Mutational analysis of a nanobody designed against a Terrabacteria metalloenzyme

Target sequence: MENRLFKLSQVAQGDDKEAKKTVVYTSDSTTAAVWVVKPNQFIPTHKHTTSDDLWICIQGTGVVYPEKDKEVPFTKGDMLLSTKDAQHGLKNTGNEDIILVSVIAPFPSDFVGLE

Starting nanobody (VHH) sequence: EVQLVESGGGVVQPGGSLRLSCAASGFTFSDYHMYWYRQAAGIERELIASISARGRAIYVDSVKGRFTISRDNSENTMYLQMNSLRAEDTGLYYCAKFEEPAGRIYQVGQGFKDVWGQGTLVTVSS

Folding the sequences together gives this model.
């Protein structure tokens, strides 16, 4: 029987040197991951050429970069939709770890860095 | 050992066709999404097409309508049919596998690796 229930607390794991992405699952059409971003860490600004990336913040507070030179607050309970070619990045400006869920659809997808 | 081996590249005139193959071994091929990338001289590798484990194809705009990606899970092989080839299609074509099988959770240090083939060269010249 295929496991379909995932406990994000068992998946979420940070790294002292840089923001860490941990894949939760990959299906035929989507993939989901958990990012742990410690204070002062960041997710590099990037885009996807064929997919949407949906970020859901479940812990912490920081800023996201939906456009060049634009910072927008991003905190627990917020959702950021980055459609194809839309840039997105994040910096943890708070005092606790940011934990966010990323869902990419359709999957497979690519990664194009914009820094 | 996980391996991907591309074949089928060659020299072709503009408007011509080629069929590339990617033979996979060392993993459960039917559980994985698969990818075709290409790399022209002096440029980073770019995604051109991908195919889900169950055969759903995704293309970048520059190859839609000209290229068809397919897979045969019983033969552990992915294909790229390239029609109406243009000079800008010249490059080294790689197949790749990047993600974990569906439904898996993994931890740092137990990870699966991105796997690339060695590439097959496609040259489109008059």
């Amino acid at each position: 029987m295929e496991n379909r229930l995932f406990k994000l607390s068992q998946v979420a794991q940070g790294d002292d040197k840089e923001a860490k992405k941990t894949v939760v699952y990959t299906s035929d059409s989507t993939t989901a991951a958990v990012w742990v971003v410690k204070p002062n860490q960041f997710i590099p600004t990037h885009k996807h050429t064929t997919s949407d990336d949906l970020w859901i913040c479940i812990q912490g507070t920081g800023v996201v970069y939906p456009e060049k030179d634009k910072e927008v607050p991003f905190t627990k309970g917020d959702m950021l939709l980055s459609t194809k070619d839309a840039q997105h990045g994040l910096k943890n400006t708070g005092n606790e770890d940011i934990i966010l869920v990323s869902v990419i659809a359709p999957f497979p997808s690519d990664f194009v860095g914009l820094e | 050992e996980v391996q991907l081996v591309e074949s089928g590249g060659g020299v072709v005139q503009p408007g011509g066709s080629l069929r590339l193959s990617c033979a996979a071994s060392g993993f459960t091929f039917s559980d994985y999404h698969m990818y075709w990338y290409r790399q022209a001289a002096g440029i980073e590798r770019e995604l051109i097409a991908s195919i889900s484990a169950r055969g759903r194809a995704i293309y970048v705009d520059s190859v839609k309508g000209r290229f068809t990606i397919s897979r045969d899970n019983s033969e552990n092989t992915m294909y790229l049919q390239m029609n109406s080839l243009r000079a800008e299609d010249t490059g080294l074509y790689y197949c790749a596998k990047f993600e974990e099988p569906a439904g898996r959770i993994y931890q740092v240090g137990q990870g699966f690796k991105d796997v690339w083939g060695q590439g097959t060269l496609v040259t489109v010249s008059s």

The target, possibly a single domain of a larger protein, comes from the Terrabacteria group and is classed with thermophilic glucose-6-phosphate isomerase and related metalloenzymes. The site comprises its Lys20 to Thr26 strand, the adjoining Ser27 to Ser29 loop and the Pro106 to Asp110 loop, with outlying residues including Phe6, Gln13, Thr49 and Thr50.

All structures and changes in binding are computed, and none is measured. Numbering is sequential along each chain and follows no antibody scheme, and residues belong to the binder unless assigned to the target. Each candidate is made from, and compared with, the current lead. Initially this is the starting design, which has no reliable placement on the target.

Candidate 1. Under the mutations alanine 102 to valine, tyrosine 106 to proline and valine 108 to glutamine, all in CDR3, predicted affinity moves sharply upward. A defined complex emerges, with Val102 against target Ser27, Gln108 grazing target Gln13 and Pro106 lacking a steady partner. Valine adds nonpolar surface and proline may stiffen the loop, but their contributions cannot be separated. All three mutations are carried forward.

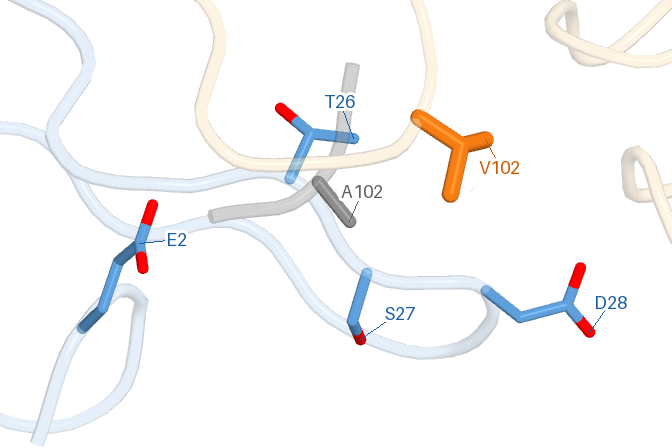
Alanine 102 to valine near target Thr26, Ser27 and Asp28, with the old side chain gray, the new one orange and target residues blue. Dashes in these pictures mark polar contacts in a single prediction; the description keeps to bonds found in a majority of the models.

Candidate 2. Isoleucine 105 to glycine with glycine 109 to threonine, in CDR3, is predicted to render the binder more potent at binding. Ile105 has no lasting contact, whereas Gly105 brushes target Asn3, Phe6 and Val24; position 109 stays unengaged. Pro106 now rests on target Phe6, although Arg56 loses its salt bridge to target Asp28. Removing a branched side chain may let the loop approach more closely. This becomes the current lead.

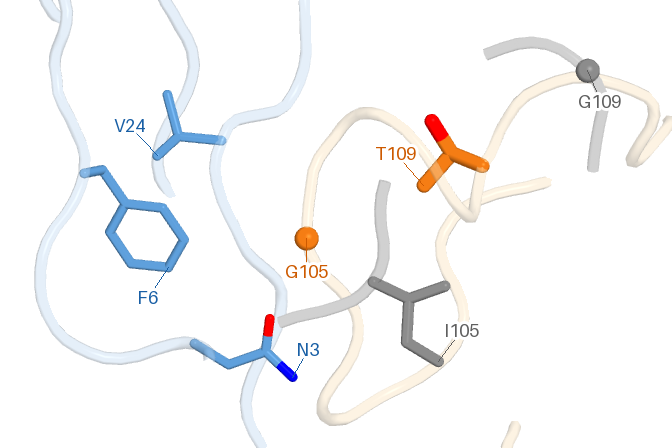
Isoleucine 105 to glycine and glycine 109 to threonine, with target Asn3, Phe6 and Val24 and the old binder overlaid on the new pose.

Candidate 3. Modelling places isoleucine 51 to glutamate, in CDR2, below the current lead. Either residue only skims target Pro108. Arg56 regains its salt bridge to target Asp28, while framework Val60 leaves target Thr49. The cost may come from putting a charge at a position that usually faces the nanobody core.

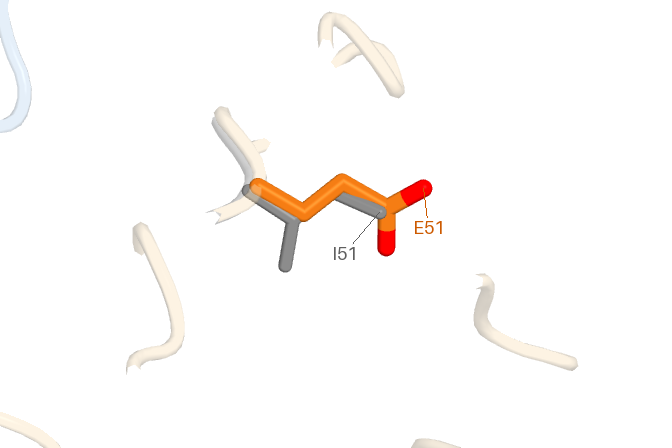
Isoleucine 51 to glutamate, with no target residue near enough to draw.

Candidate 4. Serine 50 to lysine in CDR2, with proline 106 to glutamate in CDR3, seems in the prediction to strongly disfavor complex formation. In the lead, Ser50 lies against target Pro108 and Pro106 against target Phe6; the variant cannot be placed with confidence. Both mutations bring charge to nonpolar rings, and either could be responsible.

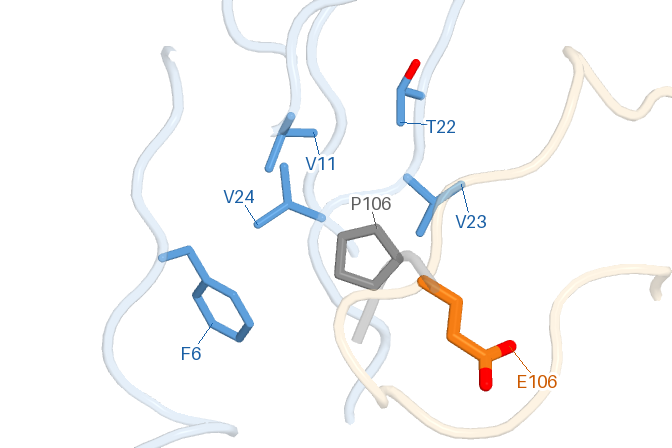
Proline 106 to glutamate near target Phe6, Val11 and Val24.

Candidate 5. Taken alone, serine 52 to glutamate in CDR2 is expected to make binding far less tight. Ser52 sits against target Asp28 and hydrogen-bonds to it, whereas no dependable complex is found with glutamate. A longer, negative side chain would plausibly both crowd and repel that carboxylate.

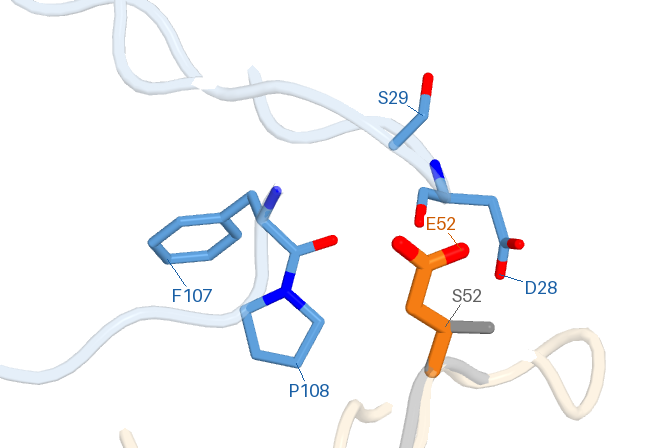
Serine 52 to glutamate, overlaid on the earlier pose, near target Asp28, Ser29, Phe107 and Pro108.

Candidate 6. For tyrosine 59 to asparagine in CDR2, with valine 102 to threonine and arginine 104 to threonine in CDR3, the predicted binding outlook is strongly negative. In the lead, Val102 leans on target Thr26 and Ser27, while Tyr59 and Arg104 just reach target Thr50 and Val24 to Thr26, respectively. The variant has no trustworthy binding mode, and the contacts do not single out a cause.

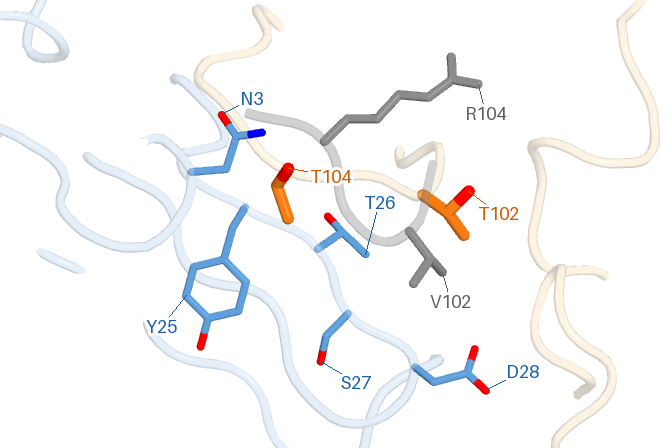
Arginine 104 to threonine and valine 102 to threonine near target Tyr25, Thr26 and Ser27.

Candidate 7. Under histidine 33 to asparagine in CDR1 and proline 106 to tyrosine in CDR3, computed affinity moves steeply downward. Asn33 still meets target Phe107 and Pro108, but lacks histidine's hydrogen bond to the target Ser27 backbone and its contact with target Asp28. Ala53 and Val60 also release target Asp28 and Thr49. Tyr106 keeps target Phe6 and adds target Val11, and both it and Tyr35 gain hydrogen bonds to the target backbone. The losses around target Asp28 may outweigh these gains.

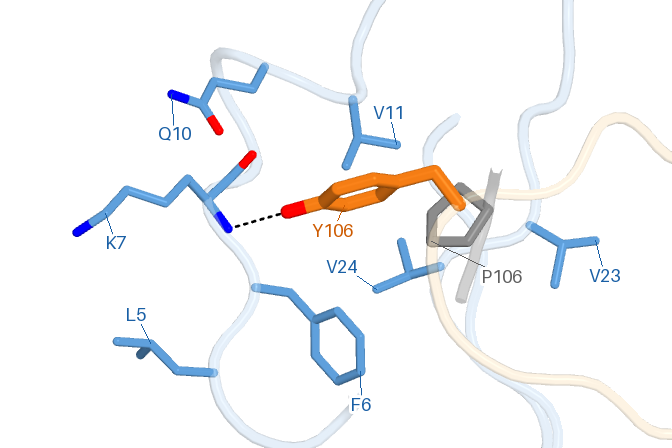
Proline 106 to tyrosine near target Phe6, Lys7 and Val11.

Candidate 8. Histidine 33 to threonine with glycine 105 to asparagine is predicted to render the nanobody a much less potent binder. No convincing orientation remains. Threonine is probably too short to span target Ser27 and Phe107 as histidine does, and asparagine may not fit where glycine approaches target Phe6 and Val24.

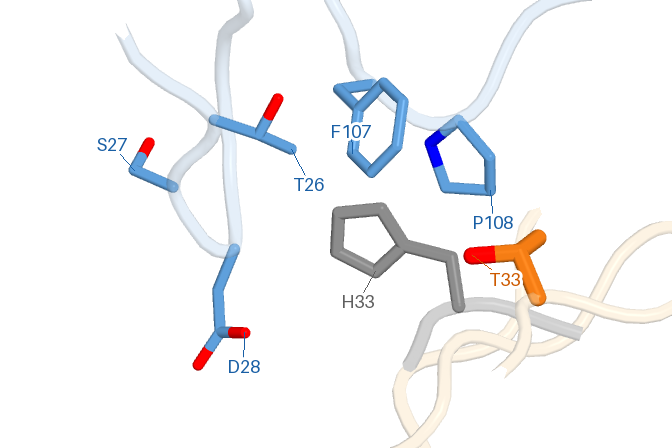
Histidine 33 to threonine near target Ser27, Asp28, Phe107 and Pro108.

Candidate 9. Computation places serine 52 to tyrosine in CDR2, with proline 101 to leucine in CDR3, far below the current lead. The bound geometry becomes uncertain. An aromatic ring may be too large for serine's place beside target Asp28, while Pro101, only marginally in contact with target Thr26, could matter for loop shape.

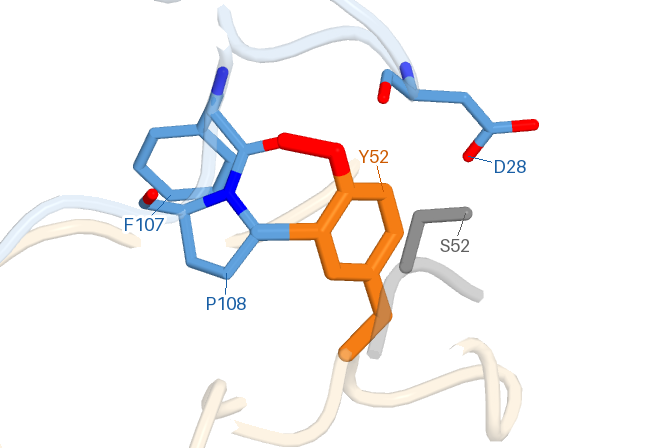
Serine 52 to tyrosine near target Asp28, Phe107 and Pro108.

Candidate 10. Relative to the current lead, tyrosine 35 to valine in CDR1 with glycine 103 to serine in CDR3 is predicted to disfavor complex formation strongly. Ser103 preserves the main-chain hydrogen bond with target Thr26, but Val35 loses tyrosine's contact with target Pro108. Phe98 now meets that proline, and Val60 leaves target Thr49. Aromatic rings stack well on proline, so losing Tyr35 is a plausible, though not isolated, cause.

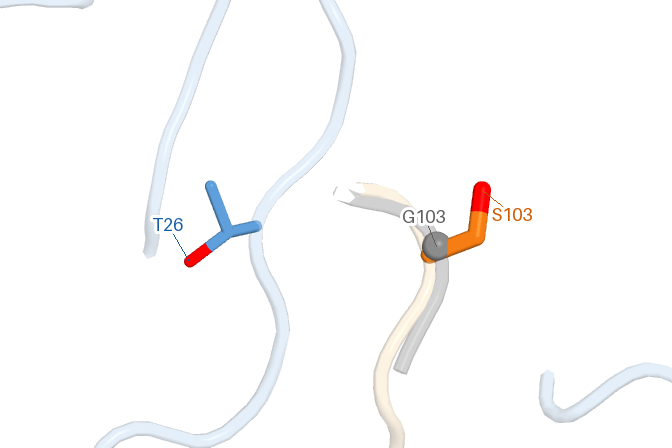
Glycine 103 to serine beside target Thr26.

Candidate 11. Taken alone, the isoleucine 58 to asparagine variant is expected to bind much less tightly. In CDR2, Ile58 nestles among target Thr50, Pro106 and Pro108; asparagine scarcely reaches them, and Val60 again parts from target Thr49. This largely nonpolar patch appears to need a hydrophobic partner.

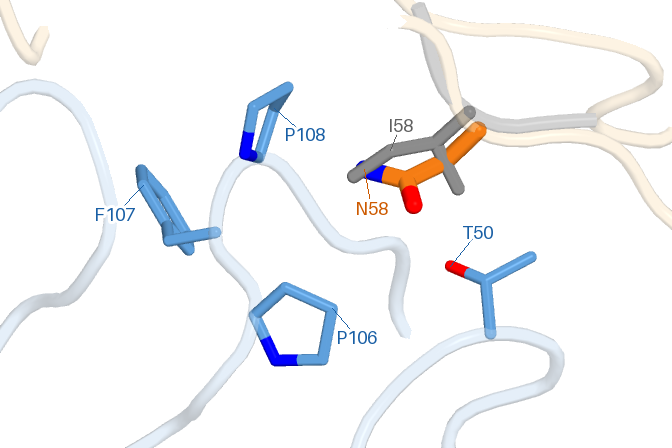
Isoleucine 58 to asparagine near target Thr50, Pro106 and Pro108.

Candidate 12. For tyrosine 35 to histidine, serine 50 to histidine and arginine 54 to glycine, across CDR1 and CDR2, the computed binding outlook is negative. Both histidines keep target Pro108, and His50 adds a hydrogen bond to target Thr50 and contact with target Ser109 and Asp110. Gly54 retains the backbone hydrogen bond to target Asp28 but loses arginine's packing there. Arg56 forms a salt bridge to that aspartate, and Leu47 replaces Val60 on target Thr49. The contacts do not readily explain the decline.

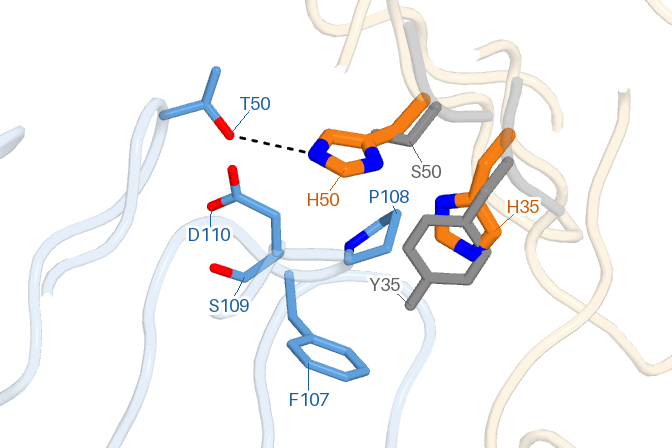
Serine 50 to histidine and tyrosine 35 to histidine near target Thr50 and Phe107 to Asp110.

Candidate 13. Under glutamine 107 to tyrosine in CDR3, predicted affinity moves sharply upward. Glutamine has no stable partner, whereas Tyr107 lies on target Val23, pairs with its backbone and hydrogen-bonds to target Thr26. Gln108 also settles against target Lys20 and Thr22, and Glu100 against target Phe107. A ring with a polar tip seems to suit this mixed surface, anchoring CDR3 along the strand. This becomes the current lead.

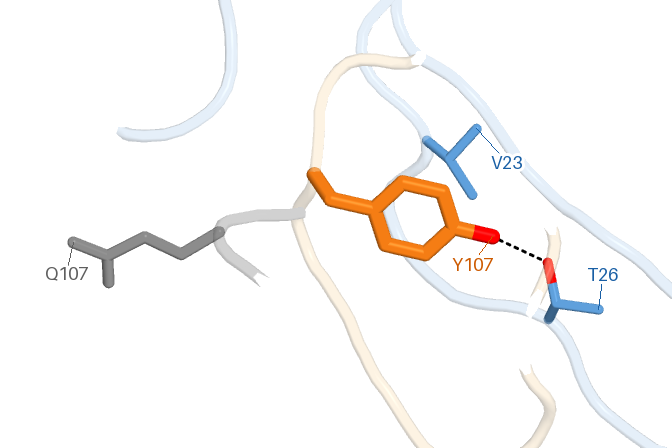
Glutamine 107 to tyrosine near target Val23 and Thr26, with the old binder overlaid on the new pose.

Candidate 14. Serine 50 to isoleucine, arginine 54 to methionine and arginine 56 to tyrosine, all in CDR2, are predicted to render binding far less potent. In the lead, Ser50 meets target Pro108, Arg54 holds target Asp28, and Arg56 hydrogen-bonds to the backbone of target Asp28 and Phe107. The variant has no reliable placement, perhaps through crowding at position 50 or loss of positive charge near the aspartate.

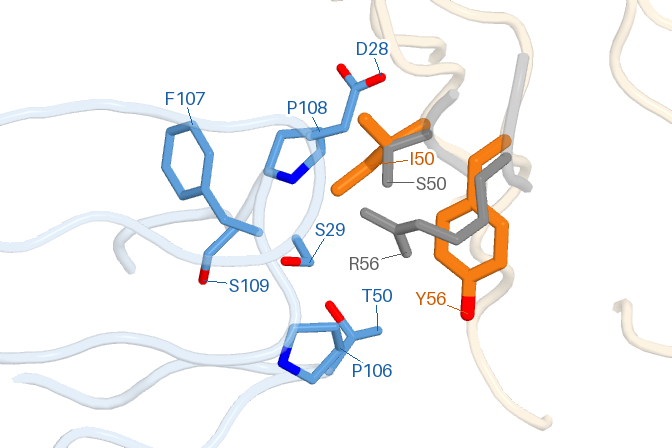
Arginine 56 to tyrosine and serine 50 to isoleucine near target Asp28, Ser29, Phe107 and Pro108.

Candidate 15. Modelling places glutamine 108 to tyrosine, in CDR3, far below the current lead. Gln108 hydrogen-bonds to target Gln13 and Thr22 and rests against target Lys20. Tyr108 instead lies on target Val23, where Tyr107 loses both its packing and its backbone pairing, and Glu100 shifts there from target Phe107. The new ring apparently sacrifices polar contacts and displaces its neighbor.

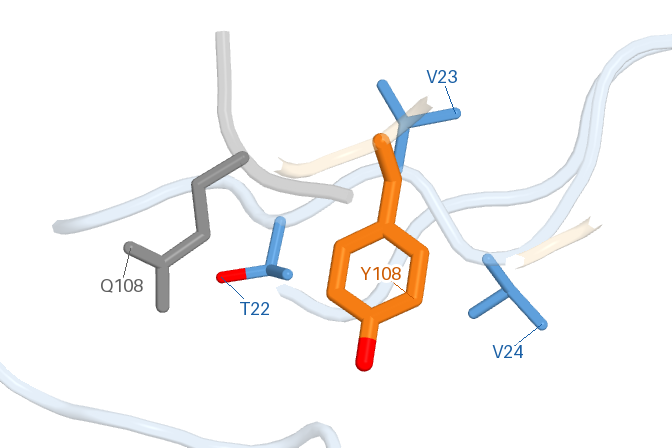
Glutamine 108 to tyrosine near target Thr22, Val23 and Val24, with the old binder overlaid on the new pose.

Candidate 16. Relative to the current lead, tyrosine 107 to tryptophan seems in the prediction to strongly disfavor complex formation. Trp107 keeps the contacts with target Val23 but lacks the hydrogen bond to target Thr26. Pro106 leaves target Phe6 and Val24, and Glu100 leaves target Phe107. Arg104 gains target Glu2 and Phe6, and Gly105 pairs with target Val24, without making up the difference. Tyrosine's size and hydroxyl probably matter beyond aromaticity alone.

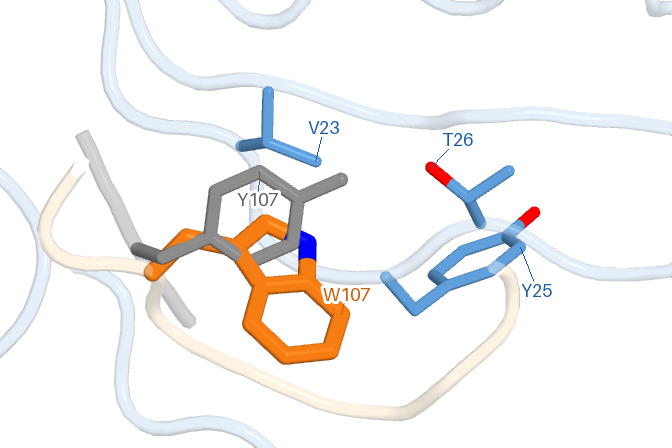
Tyrosine 107 to tryptophan near target Val23, Tyr25 and Thr26.

Candidate 17. The variant combining serine 52 to arginine and arginine 56 to tyrosine, in CDR2, is expected to bind far less tightly. In the lead, both positions hydrogen-bond to target Asp28 and Arg56 also leans on target Ser29; the variant yields no credible complex. Although arginine complements the aspartate's charge, position 52 may lack room for it, and removing Arg56 could equally be responsible.

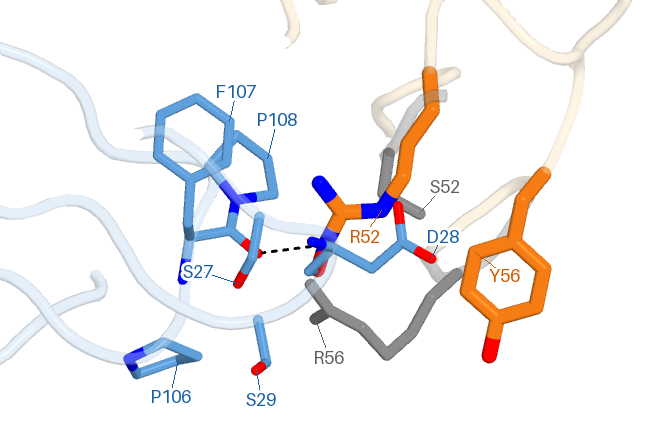
Serine 52 to arginine and arginine 56 to tyrosine near target Asp28, Ser29 and Phe107.

The best design overall is candidate 13, which carries Val102, Gly105, Pro106, Tyr107, Gln108 and Thr109. It has a confidently modelled interface and is predicted to bind far better than the starting design.

Final sequence: EVQLVESGGGVVQPGGSLRLSCAASGFTFSDYHMYWYRQAAGIERELIASISARGRAIYVDSVKGRFTISRDNSENTMYLQMNSLRAEDTGLYYCAKFEEPVGRGPYQTQGFKDVWGQGTLVTVSS

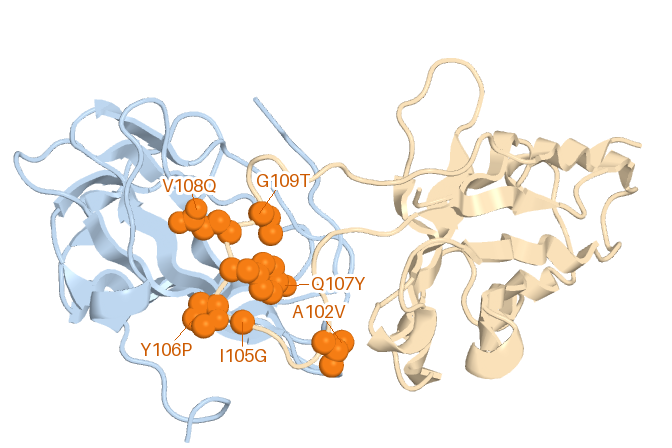
The final complex, with the target pale blue, the binder pale orange and side chains that differ from the start as orange spheres.

The predictions favor a CDR3 that follows the target strand, with Gly103 and Tyr107 pairing to the backbone of target Thr26 and Val23. Single mutations support tyrosine at 107 over glutamine or tryptophan, and a hydrogen-bonding glutamine at 108 over tyrosine. Compact Val102, Gly105 and Pro106, the last against target Phe6, Val11 and Val24, are supported only in combination with other mutations.

In CDR1 and CDR2, the predictions favor the starting residues. Target Asp28 is surrounded by hydrogen bonds from a small Ser52, from Arg56 and from the backbone of Ala53 and Arg54, with His33 alongside. Target Pro108 is covered by the rings of His33 and Tyr35, a small Ser50 and a hydrophobic Ile58. The predictions argue against glutamate at 51 or 52, asparagine at 58 and, less directly, larger side chains at 50 or 52 and smaller ones at 33 or 35. Extra contacts, including salt bridges, bring no predicted net benefit in the candidates that disturb these anchors.